# A helical minibinder against a Bacteroidota phosphoglycolate phosphatase

A methionine, with its flexible, sulfur-bearing side chain, marked the helical part of the binding site on this phosphoglycolate phosphatase from Bacteroidota. Nearby lay hydrophobic and charged residues, and farther off a loop carrying a tyrosine. The binder was a 65-residue miniprotein that met this surface with three helices.

Target sequence: MSQQYKHIIWDWNGTLLDDKWLCIESINSLLKDRNLPLIDEDKYQEIFTFPVKDYYARAGFDFTLEPFEVPAMQFIALYDRKKHLCFLQAQAMNVISQLHARGCRQYLLSASETGILTWMAEFHGIRKYFSKIKGLDNHYAHGKVEHGIELLSQINSEPGSVVMIGDTCHDEEVAFQMGIPCILFTGGHYPAQRLKSCSSLLIDGLSDLIQEDQD

Starting binder: MKYKYDLLDIFMEFMESVKGEDMTREEQLKAFEEMLKEKGLEGTEEFEYHRAYVIELLYLMFVDN

Modelled complex:
Amino acid sequence: MSQQYKHIIWDWNGTLLDDKWLCIESINSLLKDRNLPLIDEDKYQEIFTFPVKDYYARAGFDFTLEPFEVPAMQFIALYDRKKHLCFLQAQAMNVISQLHARGCRQYLLSASETGILTWMAEFHGIRKYFSKIKGLDNHYAHGKVEHGIELLSQINSEPGSVVMIGDTCHDEEVAFQMGIPCILFTGGHYPAQRLKSCSSLLIDGLSDLIQEDQD
Amino acid sequence: MKYKYDLLDIFMEFMESVKGEDMTREEQLKAFEEMLKEKGLEGTEEFEYHRAYVIELLYLMFVDN
Repeated sequence: MSQQYKHIIWDWNGTLLDDKWLCIESINSLLKDRNLPLIDEDKYQEIFTFPVKDYYARAGFDFTLEPFEVPAMQFIALYDRKKHLCFLQAQAMNVISQLHARGCRQYLLSASETGILTWMAEFHGIRKYFSKIKGLDNHYAHGKVEHGIELLSQINSEPGSVVMIGDTCHDEEVAFQMGIPCILFTGGHYPAQRLKSCSSLLIDGLSDLIQEDQD
Repeated sequence: MKYKYDLLDIFMEFMESVKGEDMTREEQLKAFEEMLKEKGLEGTEEFEYHRAYVIELLYLMFVDN
């Protein structure tokens, strides 16, 4: 990772948290309940997209039969019940601890709610590595971009010293709107094939972020 | 059971209570909070639990574009 980055903004789902299997299991439970074809990892990686409602439509949900919020809340409930069974991504603990030891400041930025995100960081024993955790709050008009801009103002550093790490082209768009560079991890929700259409640097392993040691 | 109300059950009750109304994200969150207060949950961990997940759902419905 470039020696110029002193501030690392981490995405959560798919980036630090290895949760793709749970997302697939959860959506398949809903598909099964509706007698719709189940999806495997290859199909998931083909159809997963933003906005998430479009992903549900691609999976076969019919919103003339039920409103989107019904299967969306059902998914949230299923995911919540098993989220503690997800591991961190390979090398995630090693990477964040080494970046911390090198004096990097680290932050979480997620479309998860802040209390939930904080609980997950505490559960995995990694809360202590994050100077700030930013998720959704009760600020009704604000999403990931707005919270990211707020976080960046609180970091109060040159934008060239800040980088975002994510796993989708959506994360690249968030970073672009924040005015900072983005690095995309291929081990999350988007496969390398889809990430190659983005203009960000790709990494196949989180340990790539620490391989260029600075003595 | 660690909470008095199941998340999905309480959400479906809320959706029925506002059926047919044209509400903003802010109005929906406010109405959901009032329903939780009417159930006696104000100031409890359970209030924040249900509220947190409705915040995520409303983000998916109105903001994730």

The binder's first helix lay against the target's Met73, its second reached the Tyr140 loop, and its third ran across the site from Asp80 to Val52. All structures were modelled, and every verdict on binding is a prediction drawn from them, not a measurement. Each trial made a replacement in the best design so far, called the reference, and was compared with it.

## 1. E26D

Glu26, in the binder's second helix, rested against the target's Tyr140. With aspartate in its place, the design matched the reference in silico and was not adopted. Asp26 still touched Tyr140, which suggested that this contact did not require the longer acid.

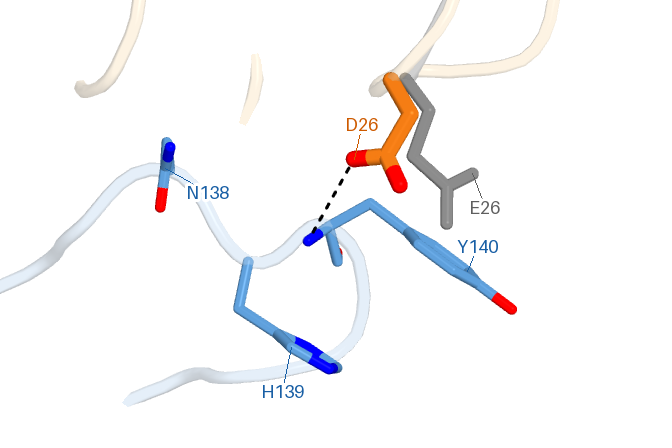
E26D near target Asn138, His139 and Tyr140, with the old side chain in gray, the new one in orange and target residues in blue. Here and below, any dashes link polar atoms that lie close in one sampled model; the text follows the consensus of the predictions, so the two can differ.

## 2. L57A

Leu57, in the binder's third helix, packed against Glu69, Ala72, Met73 and Ile76 of the target. The alanine variant underperformed in silico and was set aside. Ala57 reached only Met73. A methyl group covers far less surface than a branched leucine, so the likely cost was lost hydrophobic packing along the target helix.

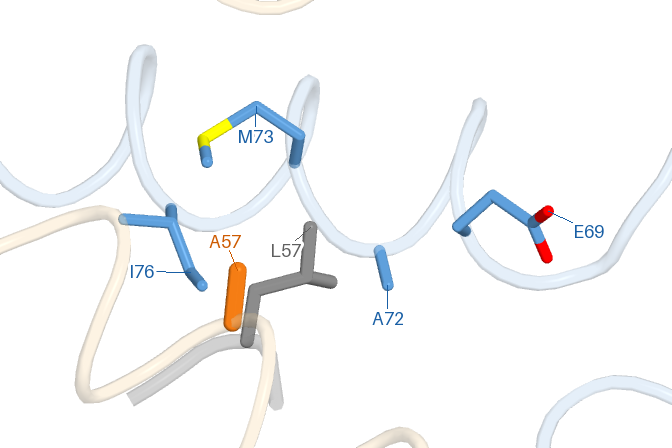
L57A with target Glu69, Ala72, Met73 and Ile76.

## 3. M61S

One turn farther along, the binder's Met61 lay on the target's Phe68 and Glu69. Serine made no appreciable difference in silico, and the reference stood. Ser61 gave up the packing but formed a hydrogen bond to Glu69, while the binder's Arg25 lost its bond to the target's Tyr140 backbone. The new polar contact may have offset these losses, or they may have mattered little.

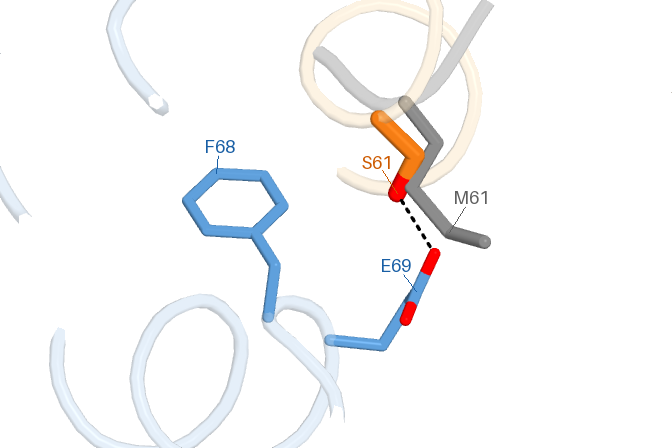
M61S beside target Phe68 and Glu69.

## 4. R25F

Arg25, in the binder's second helix, packed against the target's Tyr140 and hydrogen-bonded to its backbone. The phenylalanine variant outperformed the reference in silico and took its place. Phe25 kept the packing, although it could not form the hydrogen bond. A rigid aromatic ring probably suited the tyrosine better than a flexible, charged chain that is costly to withdraw from water.

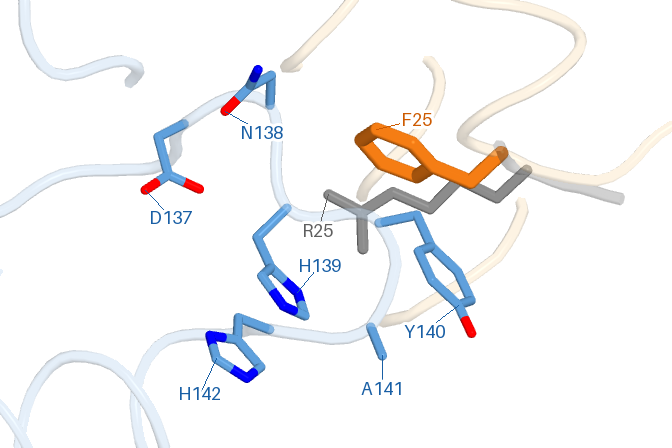
R25F beside the target loop from Asp137 to His142, including Tyr140.

## 5. N65Q

The binder's last residue, Asn65, only grazed the target's Pro51. Lengthening it to glutamine left performance in silico level, so asparagine stayed. Gln65 made the same glancing contact, as might be expected of a chain end at the edge of the interface.

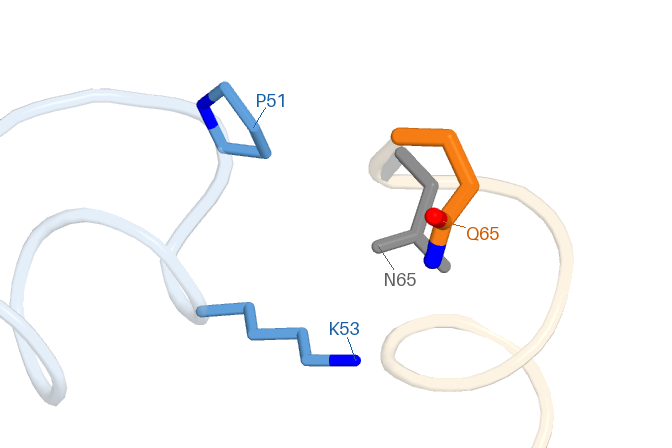
N65Q near target Pro51 and Lys53.

## 6. F25Y

The binder's Phe25 leaned on the target's Tyr140. In silico, the tyrosine variant ran even with the reference, and phenylalanine was retained. Tyr25 packed against Tyr140 and Ala141 and hydrogen-bonded to the Asp137 backbone, while the binder's Glu26 lost touch with Tyr140. The shared aromatic ring seemed to be the useful feature, since the hydroxyl brought no net predicted gain.

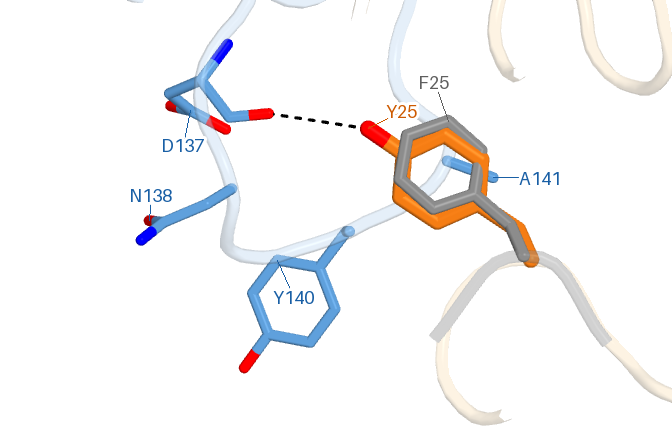
F25Y with target Asp137, Asn138, Tyr140 and Ala141.

## 7. F11M

Phe11, in the binder's first helix, sat against the target's Met73. With methionine there, the design outperformed the reference in silico and became the new reference, carrying Phe25 forward.

Met11 touched both Met73 and Ile76, and the binder's Met12 and Met15 now also reached Met73. Binder Leu7 shifted from target Ala77 to Asp80, while binder Leu57 and Tyr59 lost contact with target Ala72 and Ala111, respectively. An unbranched, flexible side chain can follow a surface that a rigid ring cannot, and it probably let the first helix settle more closely around Met73.

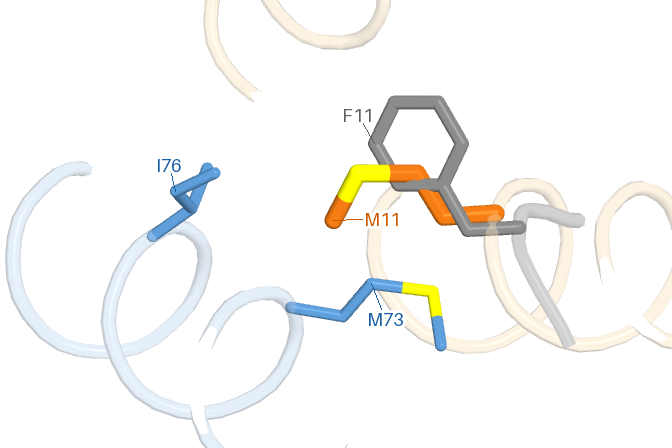
F11M against target Met73 and Ile76.

## 8. M61L

In this reference, the binder's Met61 touched only Glu69 of the target. Leucine performed comparably in silico and was not carried forward. Leu61 reached Phe68 as well as Glu69, but the binder's Leu57 lost its own contact with Glu69. Taken with the earlier serine result, this pointed to a tolerant position.

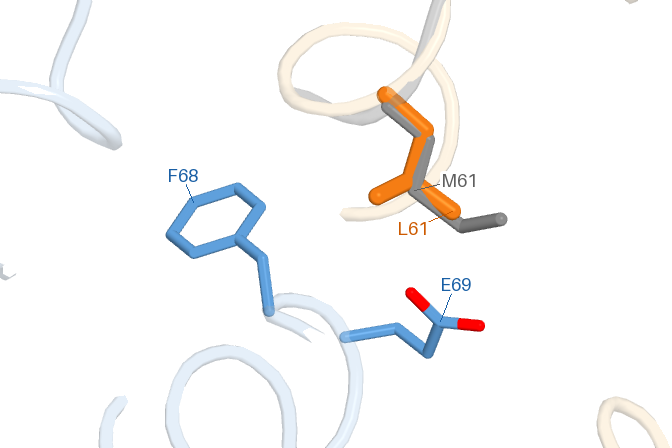
M61L beside target Phe68 and Glu69.

## 9. Y53F

Tyr53, in the binder's third helix, packed against the target's Ile76, Asp80 and Ile116 and formed hydrogen bonds to Asp80 and Lys83. Removing its hydroxyl produced a tie in silico, leaving the reference unchanged. Phe53 kept the packing without the bonds, and the binder's Tyr59 gained a contact with target Gly143. Bonds to charged groups compete with water, which may explain why their loss cost so little in the prediction.

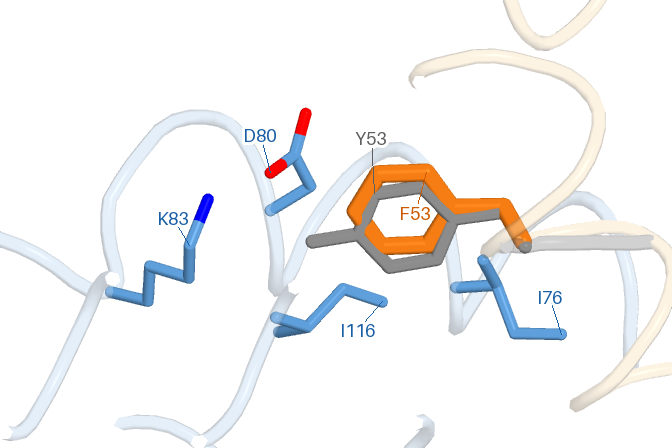
Y53F among target Ile76, Asp80, Lys83 and Ile116.

## 10. E26L

The binder's Glu26 still lay against the target's Tyr140. The leucine variant neither outperformed nor underperformed in silico, and glutamate remained. Leu26 merely brushed the target's Asn138, and the binder's Phe25 moved from Tyr140 to Ala141. The new hydrophobic side chain apparently found little surface to cover.

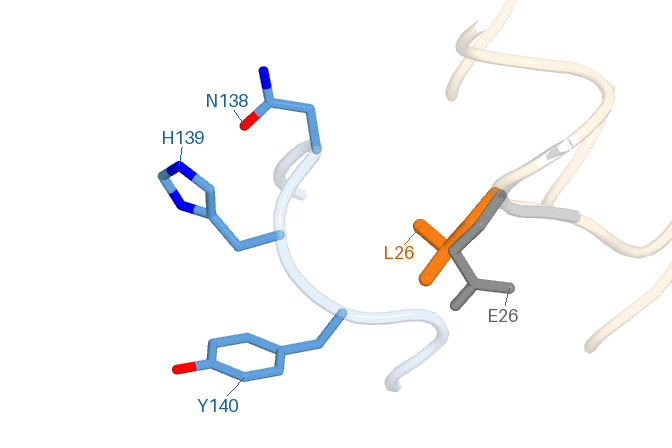
E26L near target Asn138, His139 and Tyr140.

## 11. L29Y

Leu29, also in the binder's second helix, packed against the target's Asn138. Tyrosine held level with the reference in silico and was not kept. Tyr29 met the same asparagine, as did the binder's Ile55, while Phe25 again traded Tyr140 for Ala141. The larger ring seemed to rearrange contacts along the loop without finding a new partner of its own.

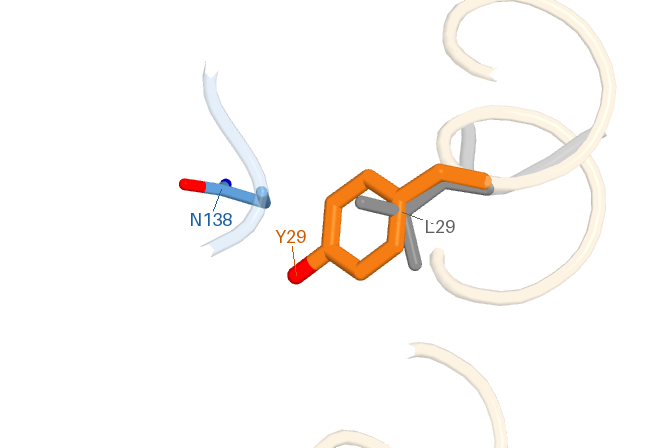
L29Y against target Asn138.

## 12. E56R

Glu56, in the binder's third helix, hydrogen-bonded to the target's Ser112 and the Glu113 backbone, and packed against those residues and Ile116. Reversing its charge left the design on a par with the reference in silico, so glutamate stayed.

Arg56 instead lay on the target's Ile76 and bonded to the Ala111 backbone. The binder's Arg51 and Ile55 reached target Asn138, Phe25 added Ala141, and Glu26 lost Tyr140. One set of contacts may have compensated for another, with the long arginine able to reach different partners.

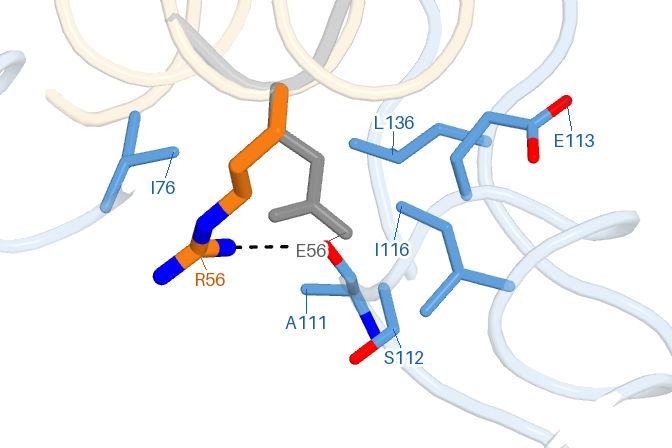
E56R with target Ile76, Ala111, Ser112, Glu113, Ile116 and Leu136.

## 13. E26I

This replacement put a β-branched hydrocarbon where the binder's Glu26 touched the target's Tyr140. The outcome in silico was essentially unchanged, and the reference stood. Ile26 kept the Tyr140 contact, while the binder's Phe25 shifted to Ala141 and Ile55 reached Asn138. With aspartate, leucine and isoleucine all neutral, position 26 appeared to depend little on charge or shape.

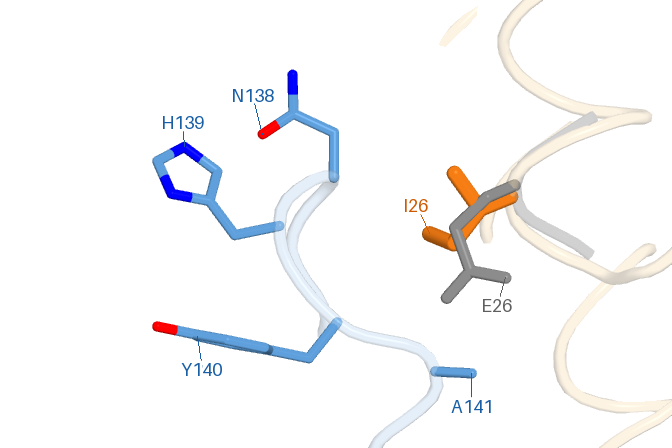
E26I near target Asn138, His139, Tyr140 and Ala141.

## 14. L7Y

Leu7, one turn from Met11 in the binder's first helix, rested on the target's Asp80. The tyrosine variant underperformed the reference in silico, so leucine was kept.

Tyr7 packed against the target's Ile76 and Ala77 instead, and the binder's Met11 lost both Met73 and Ile76. Contacts gained by the binder's Leu8, Leu57 and Tyr59 with target alanines evidently did not compensate. The ring probably disturbed the fit of the first helix around Met11.

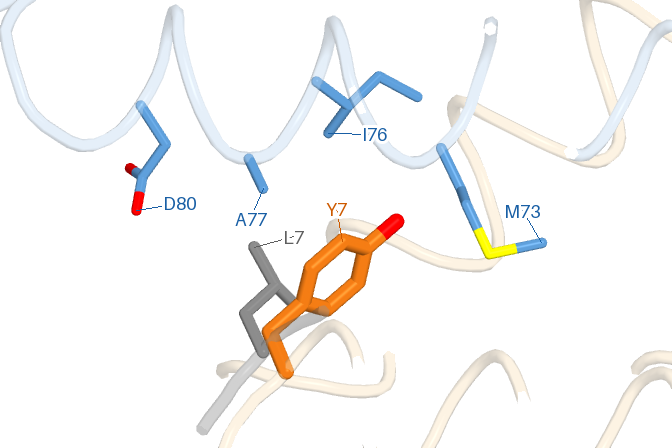
L7Y with target Met73, Ile76, Ala77 and Asp80.

## 15. L7H

Histidine placed a smaller, more polar ring where the binder's Leu7 met the target's Asp80. In silico this design also underperformed, and it was discarded.

His7 touched only the target's Ala77. The binder's Leu8 and Leu57 gained the same alanine contacts as with tyrosine, but Met11 lost Ile76 and Tyr49 no longer packed on Asp80. Both rings had thus left Asp80 and separated Met11 from Ile76, suggesting that an aliphatic shape fitted position 7 better than a flat one.

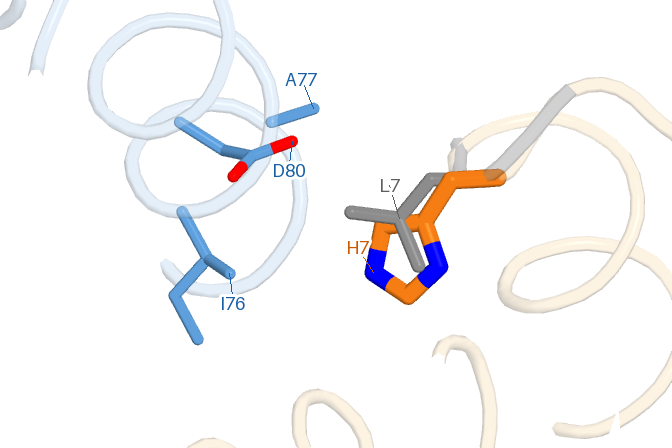
L7H with target Ile76, Ala77 and Asp80.

## The final design

The best design was R25F+F11M. It outperformed the starting binder by a wide margin in silico, and its interface was predicted with confidence.

Final binder: MKYKYDLLDIMMEFMESVKGEDMTFEEQLKAFEEMLKEKGLEGTEEFEYHRAYVIELLYLMFVDN

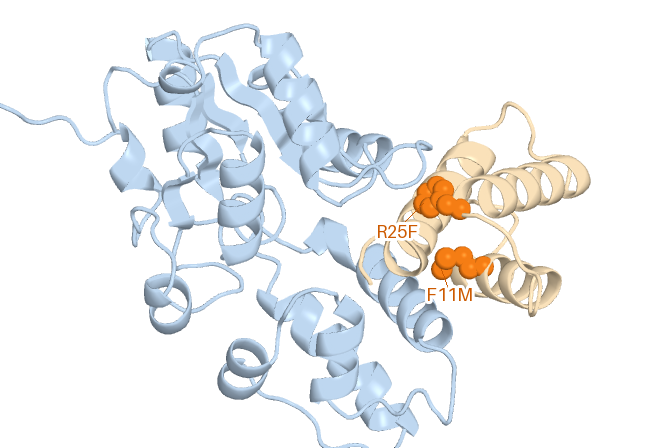
The final complex, with the target in pale blue, the binder in pale orange and the side chains that differ from the start as orange spheres.

## What the target wanted from a binder

The predictions favored close aliphatic packing around the target's Met73 and Ile76. On the binder, this meant a flexible methionine at position 11, supported by Leu8, Met12 and Met15, and a full-sized leucine at 57, with leucine at 7 beside them. At the target's Tyr140 loop, they favored an aromatic ring at binder position 25, either phenylalanine or tyrosine.

Binder position 53 kept its packing on the target's Ile76 and Ile116 with either of those rings, and position 56 accepted a long side chain of either charge. Binder positions 26, 29, 61 and 65 tolerated every replacement tried. Other contacts, including binder Tyr49 with target Asp80, Leu60 with Val52 and Phe68, and Asp64 with the Val52 backbone, were present in the final model but were never tested by replacement.

The choices to avoid, according to the predictions, were rings at binder positions 7 and 11, arginine at 25 and truncation to alanine at 57. Across these trials, side-chain shape and packing appeared to count for more than any individual hydrogen bond.